Target, a STAS domain-containing protein from Streptomyces: MLVRMYSQQRHCEGGTGVSASAQWGSVWVMELCGELDLAFIDRVERATADVLRLFPGPLVYDLRHLGFADSLLVNHLLATRRQRPVGLIGTNRYVDRMLEVTGTAAVLPTFASPEAAEAGLTRAR

Starting nanobody (VHH), numbered sequentially along its chain: QLQLVESGGGLVQAGGSMRLSCAASRNIDDDLVGWHRQAPGKQRELVAKIFEDDTRYADSVKGRFTISRDNTKNTVYLQMNSLKVEDTAVYYCAADDMLTLKTYWGQGTQVTVSS

All structures and binding effects described here are computed estimates that only experiments could confirm.

## Mutant 1: F51Y

Is this binder improved by F51Y, in CDR2?

Prediction: It appears so, and the mutant becomes the incumbent, the best design so far. The binder's F51 rests against target F68, R93, Y94 and R97. Tyrosine keeps the aromatic ring and its contacts with F68 and Y94, though in this model it leaves the two arginines, while binder D96 gains a contact with target D70. A hydroxyl may suit this partly polar patch, but the contacts do not clearly explain the gain.

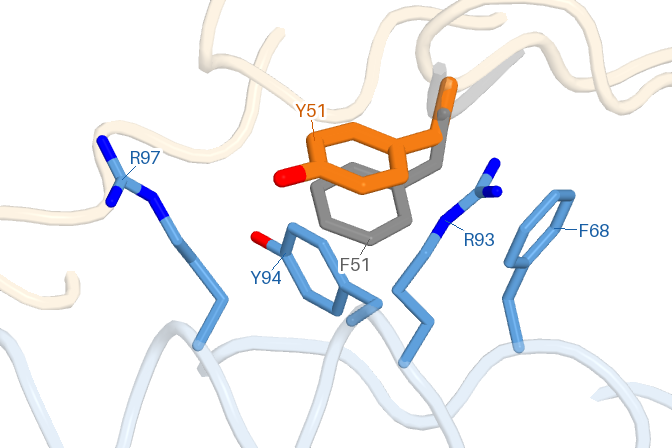
F51Y, with the old side chain in gray, the new one in orange, and target F68, R93, Y94 and R97 in blue. Throughout, dashed lines are the polar contacts of just the one model drawn; a bond that most other predictions lack is treated as absent in the text.

## Mutant 2: L32S

Is the L32S variant, altered in CDR1, predicted to bind the target more strongly?

Prediction: No, it is expected to bind far more weakly. In the incumbent, L32 lies against target F68, D70 and Y94, whereas the serine mutant cannot be placed reliably on the target. A small polar side chain probably leaves unfilled the space that leucine occupies beside the two aromatic rings.

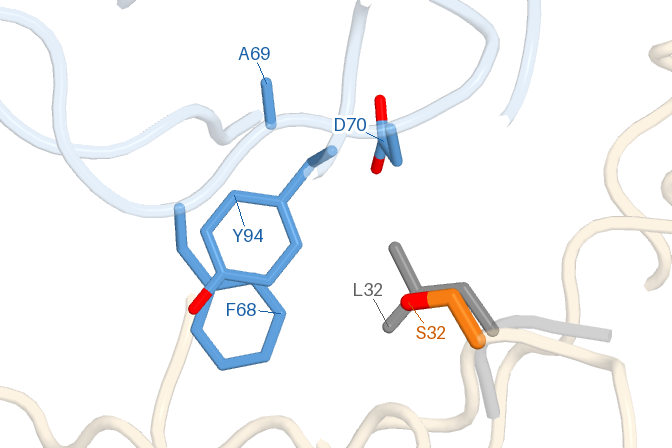
L32S beside target F68, A69, D70 and Y94.

## Mutant 3: L32Y

Does L32Y make the binder stick better to the target?

Prediction: No, it makes modelled binding much worse, so leucine stays. No dependable bound arrangement emerges to replace leucine's fit against target F68, D70 and Y94. Aromatic neighbours might seem to invite another ring, but tyrosine is longer and more rigid than leucine and may simply not fit.

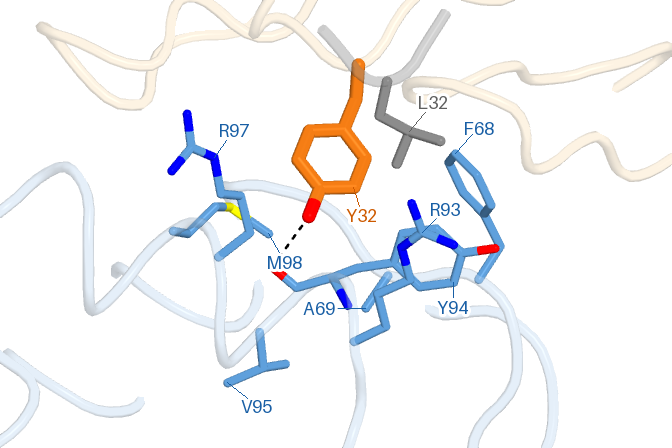
L32Y among target F68, A69, R93, Y94, V95, R97 and M98.

## Mutant 4: D54E

Is the design improved by the CDR2 swap D54E?

Prediction: It appears so, and F51Y/D54E is the new incumbent. Aspartate and glutamate both touch target F68 and form a salt bridge with target R93. The extra methylene may let the carboxylate reach the arginine more comfortably, although the unchanged contacts leave the reason open.

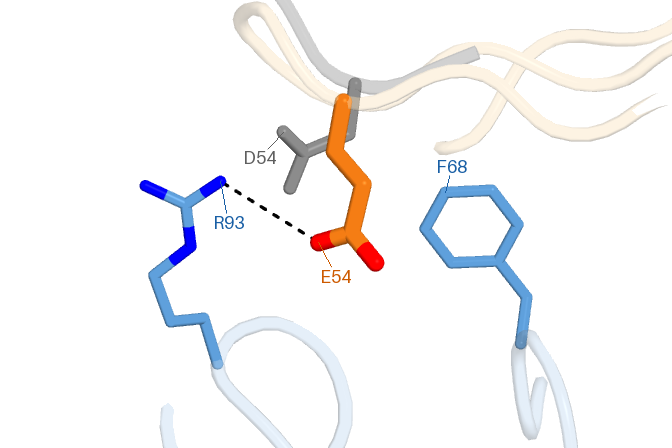
D54E next to target F68 and R93.

## Mutant 5: Y51D

Is the Y51D variant expected to bind more strongly?

Prediction: No, its computed binding is far weaker, and the incumbent stands. There, Y51 leans on target F68, R93 and Y94, but with aspartate the binder finds no convincing position. An acid could in principle pair with a nearby arginine, yet that apparently cannot make up for losing the ring's broad packing surface.

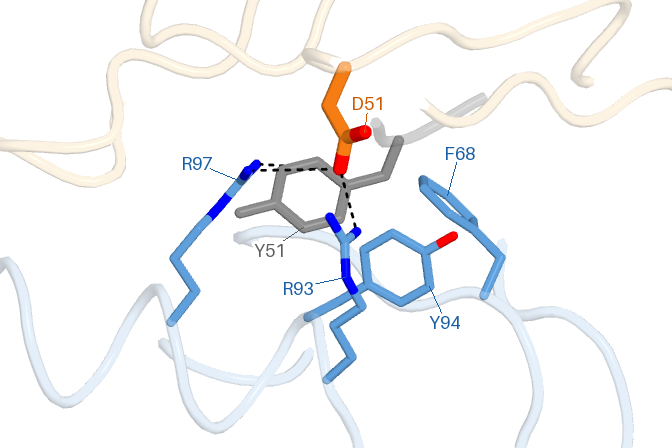
Y51D with target F68, R93, Y94 and R97.

## Mutant 6: D96H

Does D96H, in CDR3, give the binder a better hold on the target?

Prediction: No, predicted binding falls sharply, and D96 is kept. This binder aspartate sits close to target D70, so removing its negative charge could look helpful. However, it also hydrogen bonds to target S71 and Y94, including the backbone of S71, and fits against all three residues. The histidine mutant has no trustworthy bound model, plausibly because a bulkier ring cannot reproduce that network.

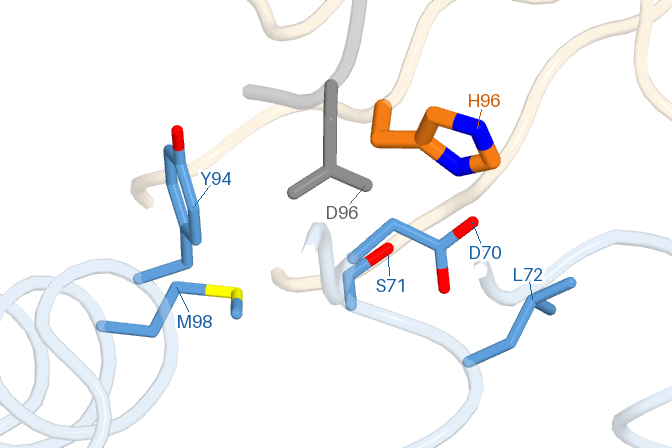
D96H near target D70, S71, L72, Y94 and M98.

## Mutant 7: L101N

Is this binder improved by L101N, also in CDR3?

Prediction: It appears not; modelled binding worsens greatly and the swap is dropped. Binder L101 nestles against target S71, N75, M98 and T102, and its backbone hydrogen bonds to N75. With asparagine, the binder's placement becomes uncertain. The two side chains are similar in size, which suggests that this helical surface needs a nonpolar partner.

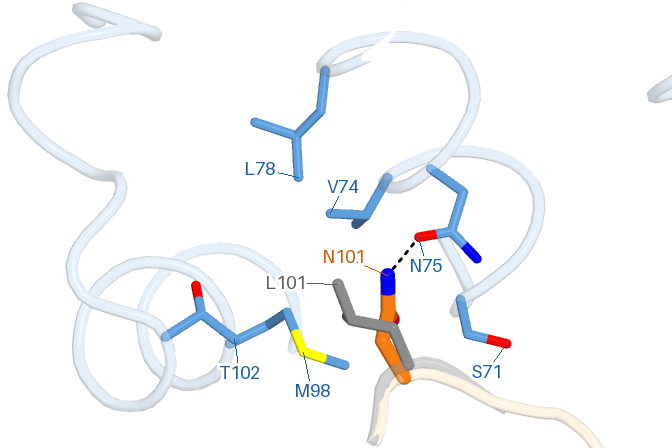
L101N facing target S71, V74, N75, L78, M98 and T102.

## Mutant 8: D53E

Is the CDR2 variant D53E predicted to bind more strongly?

Prediction: No, it appears comparable, and the incumbent is unchanged. Binder D53 forms a salt bridge with target R93, whereas glutamate makes no lasting contact, and binder E54 loses its own bridge to R93 as well. Losing both at no evident cost suggests that these bridges are dispensable, perhaps because binder E52 can still pair with the arginine.

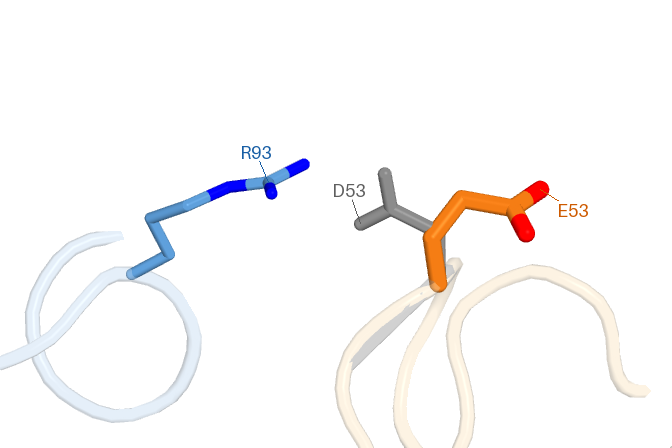
D53E beside target R93.

## Mutant 9: M98F

Does M98F, in the binder's CDR3, help it stick to the target?

Prediction: No, it makes computed binding much worse, so methionine remains. The binder's M98 lies across target Y94, R97, M98 and V101. Phenylalanine keeps the last three contacts but loses Y94. Both side chains are hydrophobic, so shape is the likely issue: a flexible chain can follow a surface that a flat ring cannot.

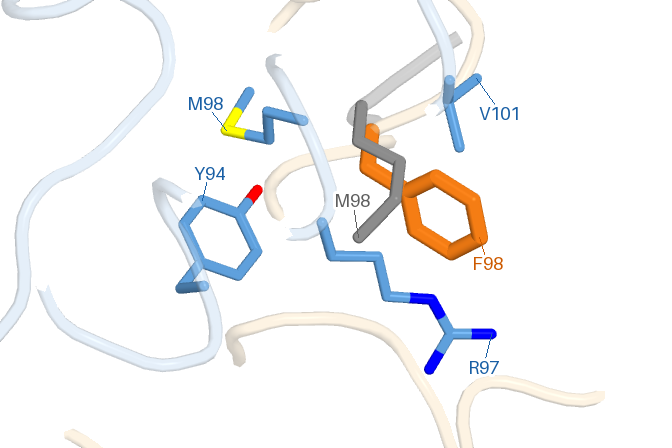
The binder swap M98F against target Y94, R97, M98 and V101.

## Mutant 10: D53T

Is the design improved by D53T?

Prediction: It appears not; predicted binding hardly changes, and D53 is retained. Threonine has no charge to offer target R93 and makes no consistent contact with the target, and the bridge from binder E54 to R93 again disappears. As with D53E, the salt bridge at this position seems to contribute little.

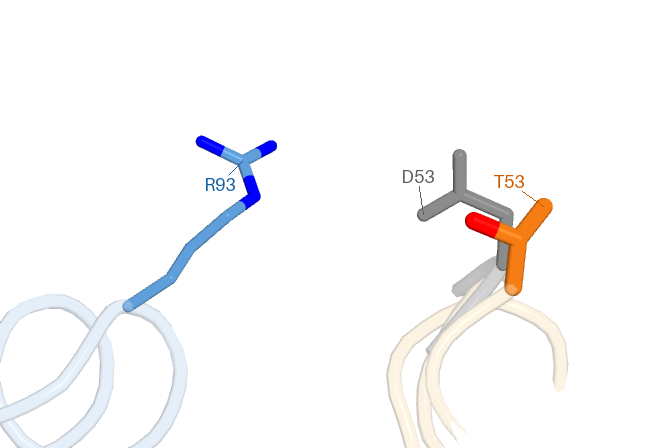
D53T next to target R93.

## Mutant 11: L32W

Is the L32W variant predicted to bind the target more tightly?

Prediction: No, it is expected to bind far more weakly and is set aside. Replacing leucine against target F68, D70 and Y94 with the largest side chain leaves no credible model of the complex. With serine, tyrosine and tryptophan all faring badly, this CDR1 position seems to need a medium-sized nonpolar residue.

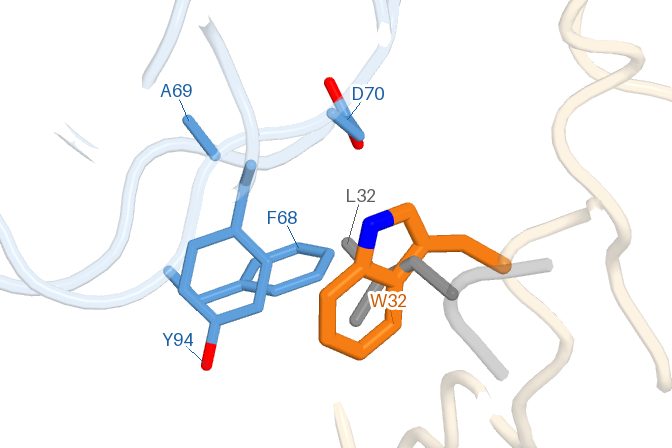
L32W with target F68, A69, D70 and Y94.

## Mutant 12: L101M

Does L101M make the binder stick better to the target?

Prediction: Yes, it improves modelled binding, and F51Y/D54E/L101M becomes the incumbent. Methionine preserves leucine's contacts with target N75, M98 and T102, along with the backbone hydrogen bond to N75, and trades target S71 for V74. Unlike asparagine it stays nonpolar, and its longer, unbranched chain probably reaches the hydrophobic valine more easily.

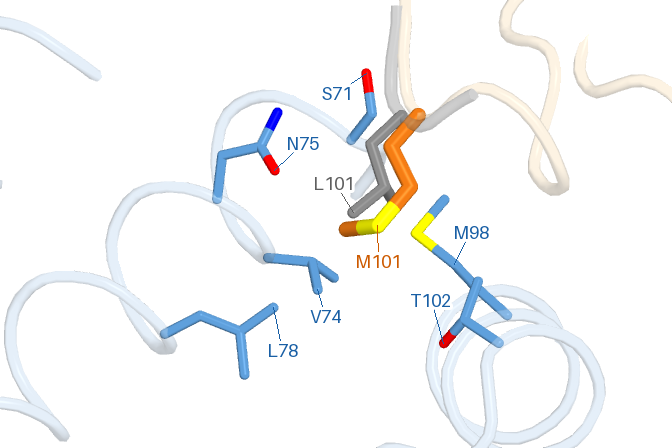
L101M among target S71, V74, N75, L78, M98 and T102.

## Mutant 13: E54R

Is this binder improved by E54R?

Prediction: It appears not; computed binding is far worse, and E54 stays. Arginine still touches target F68 and adds a hydrogen bond to the backbone of target G67, but the salt bridge with target R93 is gone.

Other contacts shift too. Binder D53 loses its bridge to R93, and binder L46 and R56 part from target E35 and G67, respectively. In exchange, binder D30 pairs with target R97 and binder E52 settles against R93. Since D53E and D53T lose the same bridges to R93 harmlessly, the likelier cause is the positive charge placed beside that arginine, or the wider rearrangement.

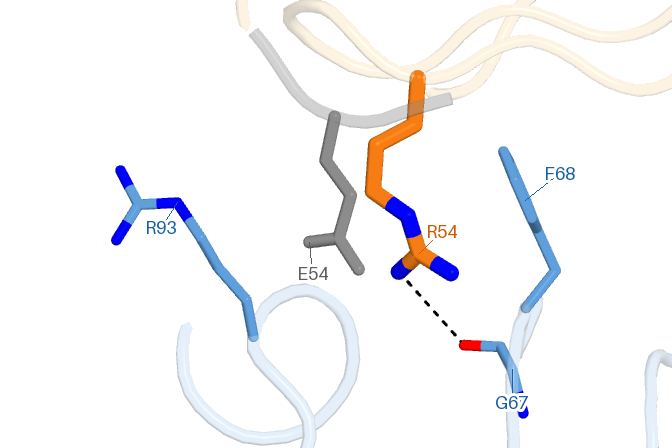
E54R near target G67, F68 and R93.

## Mutant 14: T103L

Is the CDR3 variant T103L expected to bind more strongly?

Prediction: No, its predicted binding is weaker, so threonine is kept. In the incumbent, T103 only grazes target S71, and leucine merely brushes target S71 and L72. A small hydroxyl-bearing residue may be a better neighbour for the serine, but such faint contacts explain little.

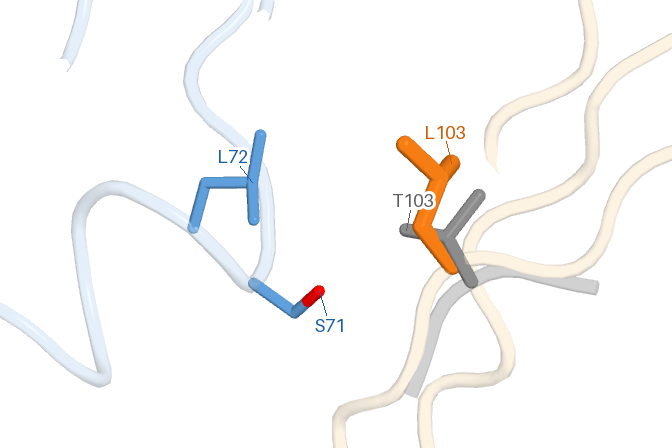
T103L beside target S71 and L72.

## Mutant 15: I50V

Does I50V, in CDR2, strengthen the binder's hold on the target?

Prediction: No, modelled binding stays roughly where it is, and the incumbent keeps I50. Isoleucine and valine both make only glancing contact with target F68. Trimming one carbon from a side chain so little involved presumably leaves the interface undisturbed.

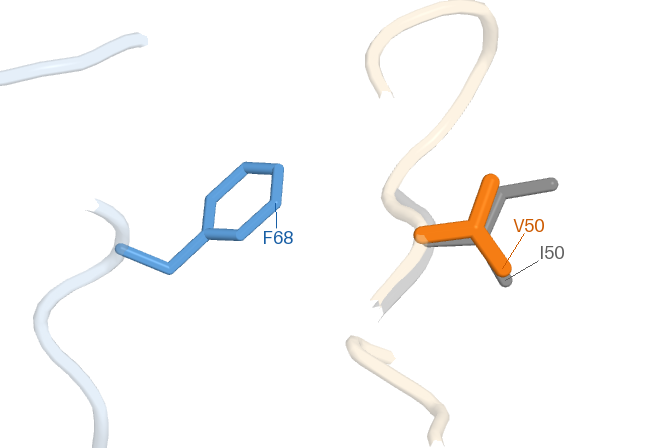
I50V next to target F68.

## Mutant 16: Y51Q

Is the design improved by Y51Q?

Prediction: It appears not; predicted binding drops steeply, and Y51 remains. Tyrosine sits against target F68, R93 and Y94, while the glutamine mutant has no well-defined place on the target. Glutamine is uncharged yet fares poorly, as aspartate does, which points to the aromatic ring as the feature that matters.

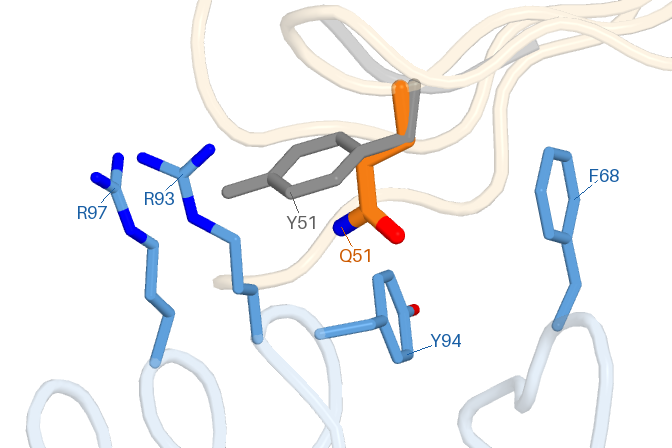
Y51Q facing target F68, R93, Y94 and R97.

## Mutant 17: K49H

Is the K49H variant, altered in CDR2, predicted to bind more strongly?

Prediction: No, it is expected to bind more weakly and is not carried forward. Binder K49 lies along target F68 and forms a salt bridge with target D70. Histidine retains the F68 contact but loses the bridge. Being shorter and mostly uncharged at neutral pH, it is probably a poorer partner for the aspartate.

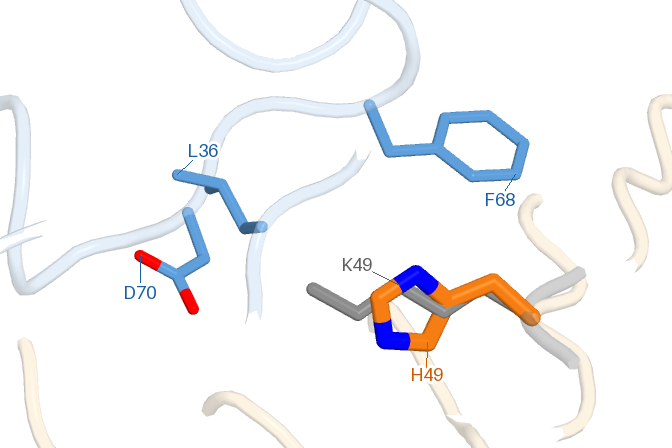
K49H with target L36, F68 and D70.

## Mutant 18: D53W

Does D53W make the binder stick better to the target?

Prediction: No, it makes computed binding worse, and the incumbent stands. Tryptophan replaces the salt bridge to target R93 with a packing contact, and binder M98 loses touch with target V101. Because glutamate and threonine give up that bridge without penalty, the likely problem is bulk, which may nudge the binder enough to loosen CDR3.

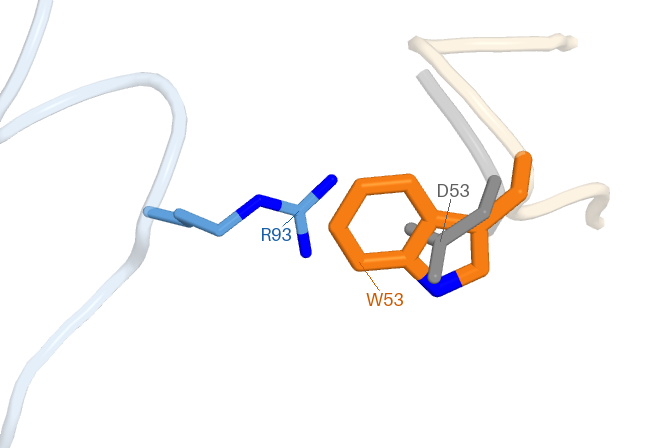
D53W against target R93.

## The resulting design

The best design overall is F51Y/D54E/L101M. It is predicted to bind far better than the starting nanobody, although confidence in its modelled interface is only moderate.

Final sequence: QLQLVESGGGLVQAGGSMRLSCAASRNIDDDLVGWHRQAPGKQRELVAKIYEDETRYADSVKGRFTISRDNTKNTVYLQMNSLKVEDTAVYYCAADDMLTMKTYWGQGTQVTVSS

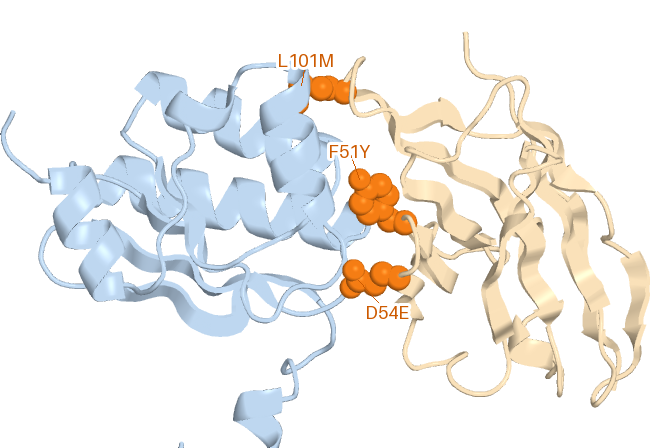
The whole final complex, with the target in pale blue, the binder in pale orange and the side chains changed by F51Y/D54E/L101M as orange spheres.

## What this target wants from a binder

The predictions favor well-fitted packing around target F68 and Y94. That means leucine at binder position 32, an aromatic ring at 51, preferably tyrosine, and flexible methionine over phenylalanine at 98. Binder position 101 does best with a nonpolar chain, especially methionine, against target V74, N75, M98 and T102.

Among the binder's polar residues, they favor aspartate at 96 for hydrogen bonds to target S71 and Y94, lysine at 49 opposite target D70, and an acid at 54, preferably glutamate, beside target R93. Binder position 50 tolerates valine, and 53 tolerates glutamate or threonine, without gain.

The largest predicted losses come from serine or large rings at binder position 32, removing the ring at 51, reversing the charge at 54, histidine at 96, phenylalanine at 98 and asparagine at 101. Histidine at 49, tryptophan at 53 and leucine at 103 cost less but are also best avoided.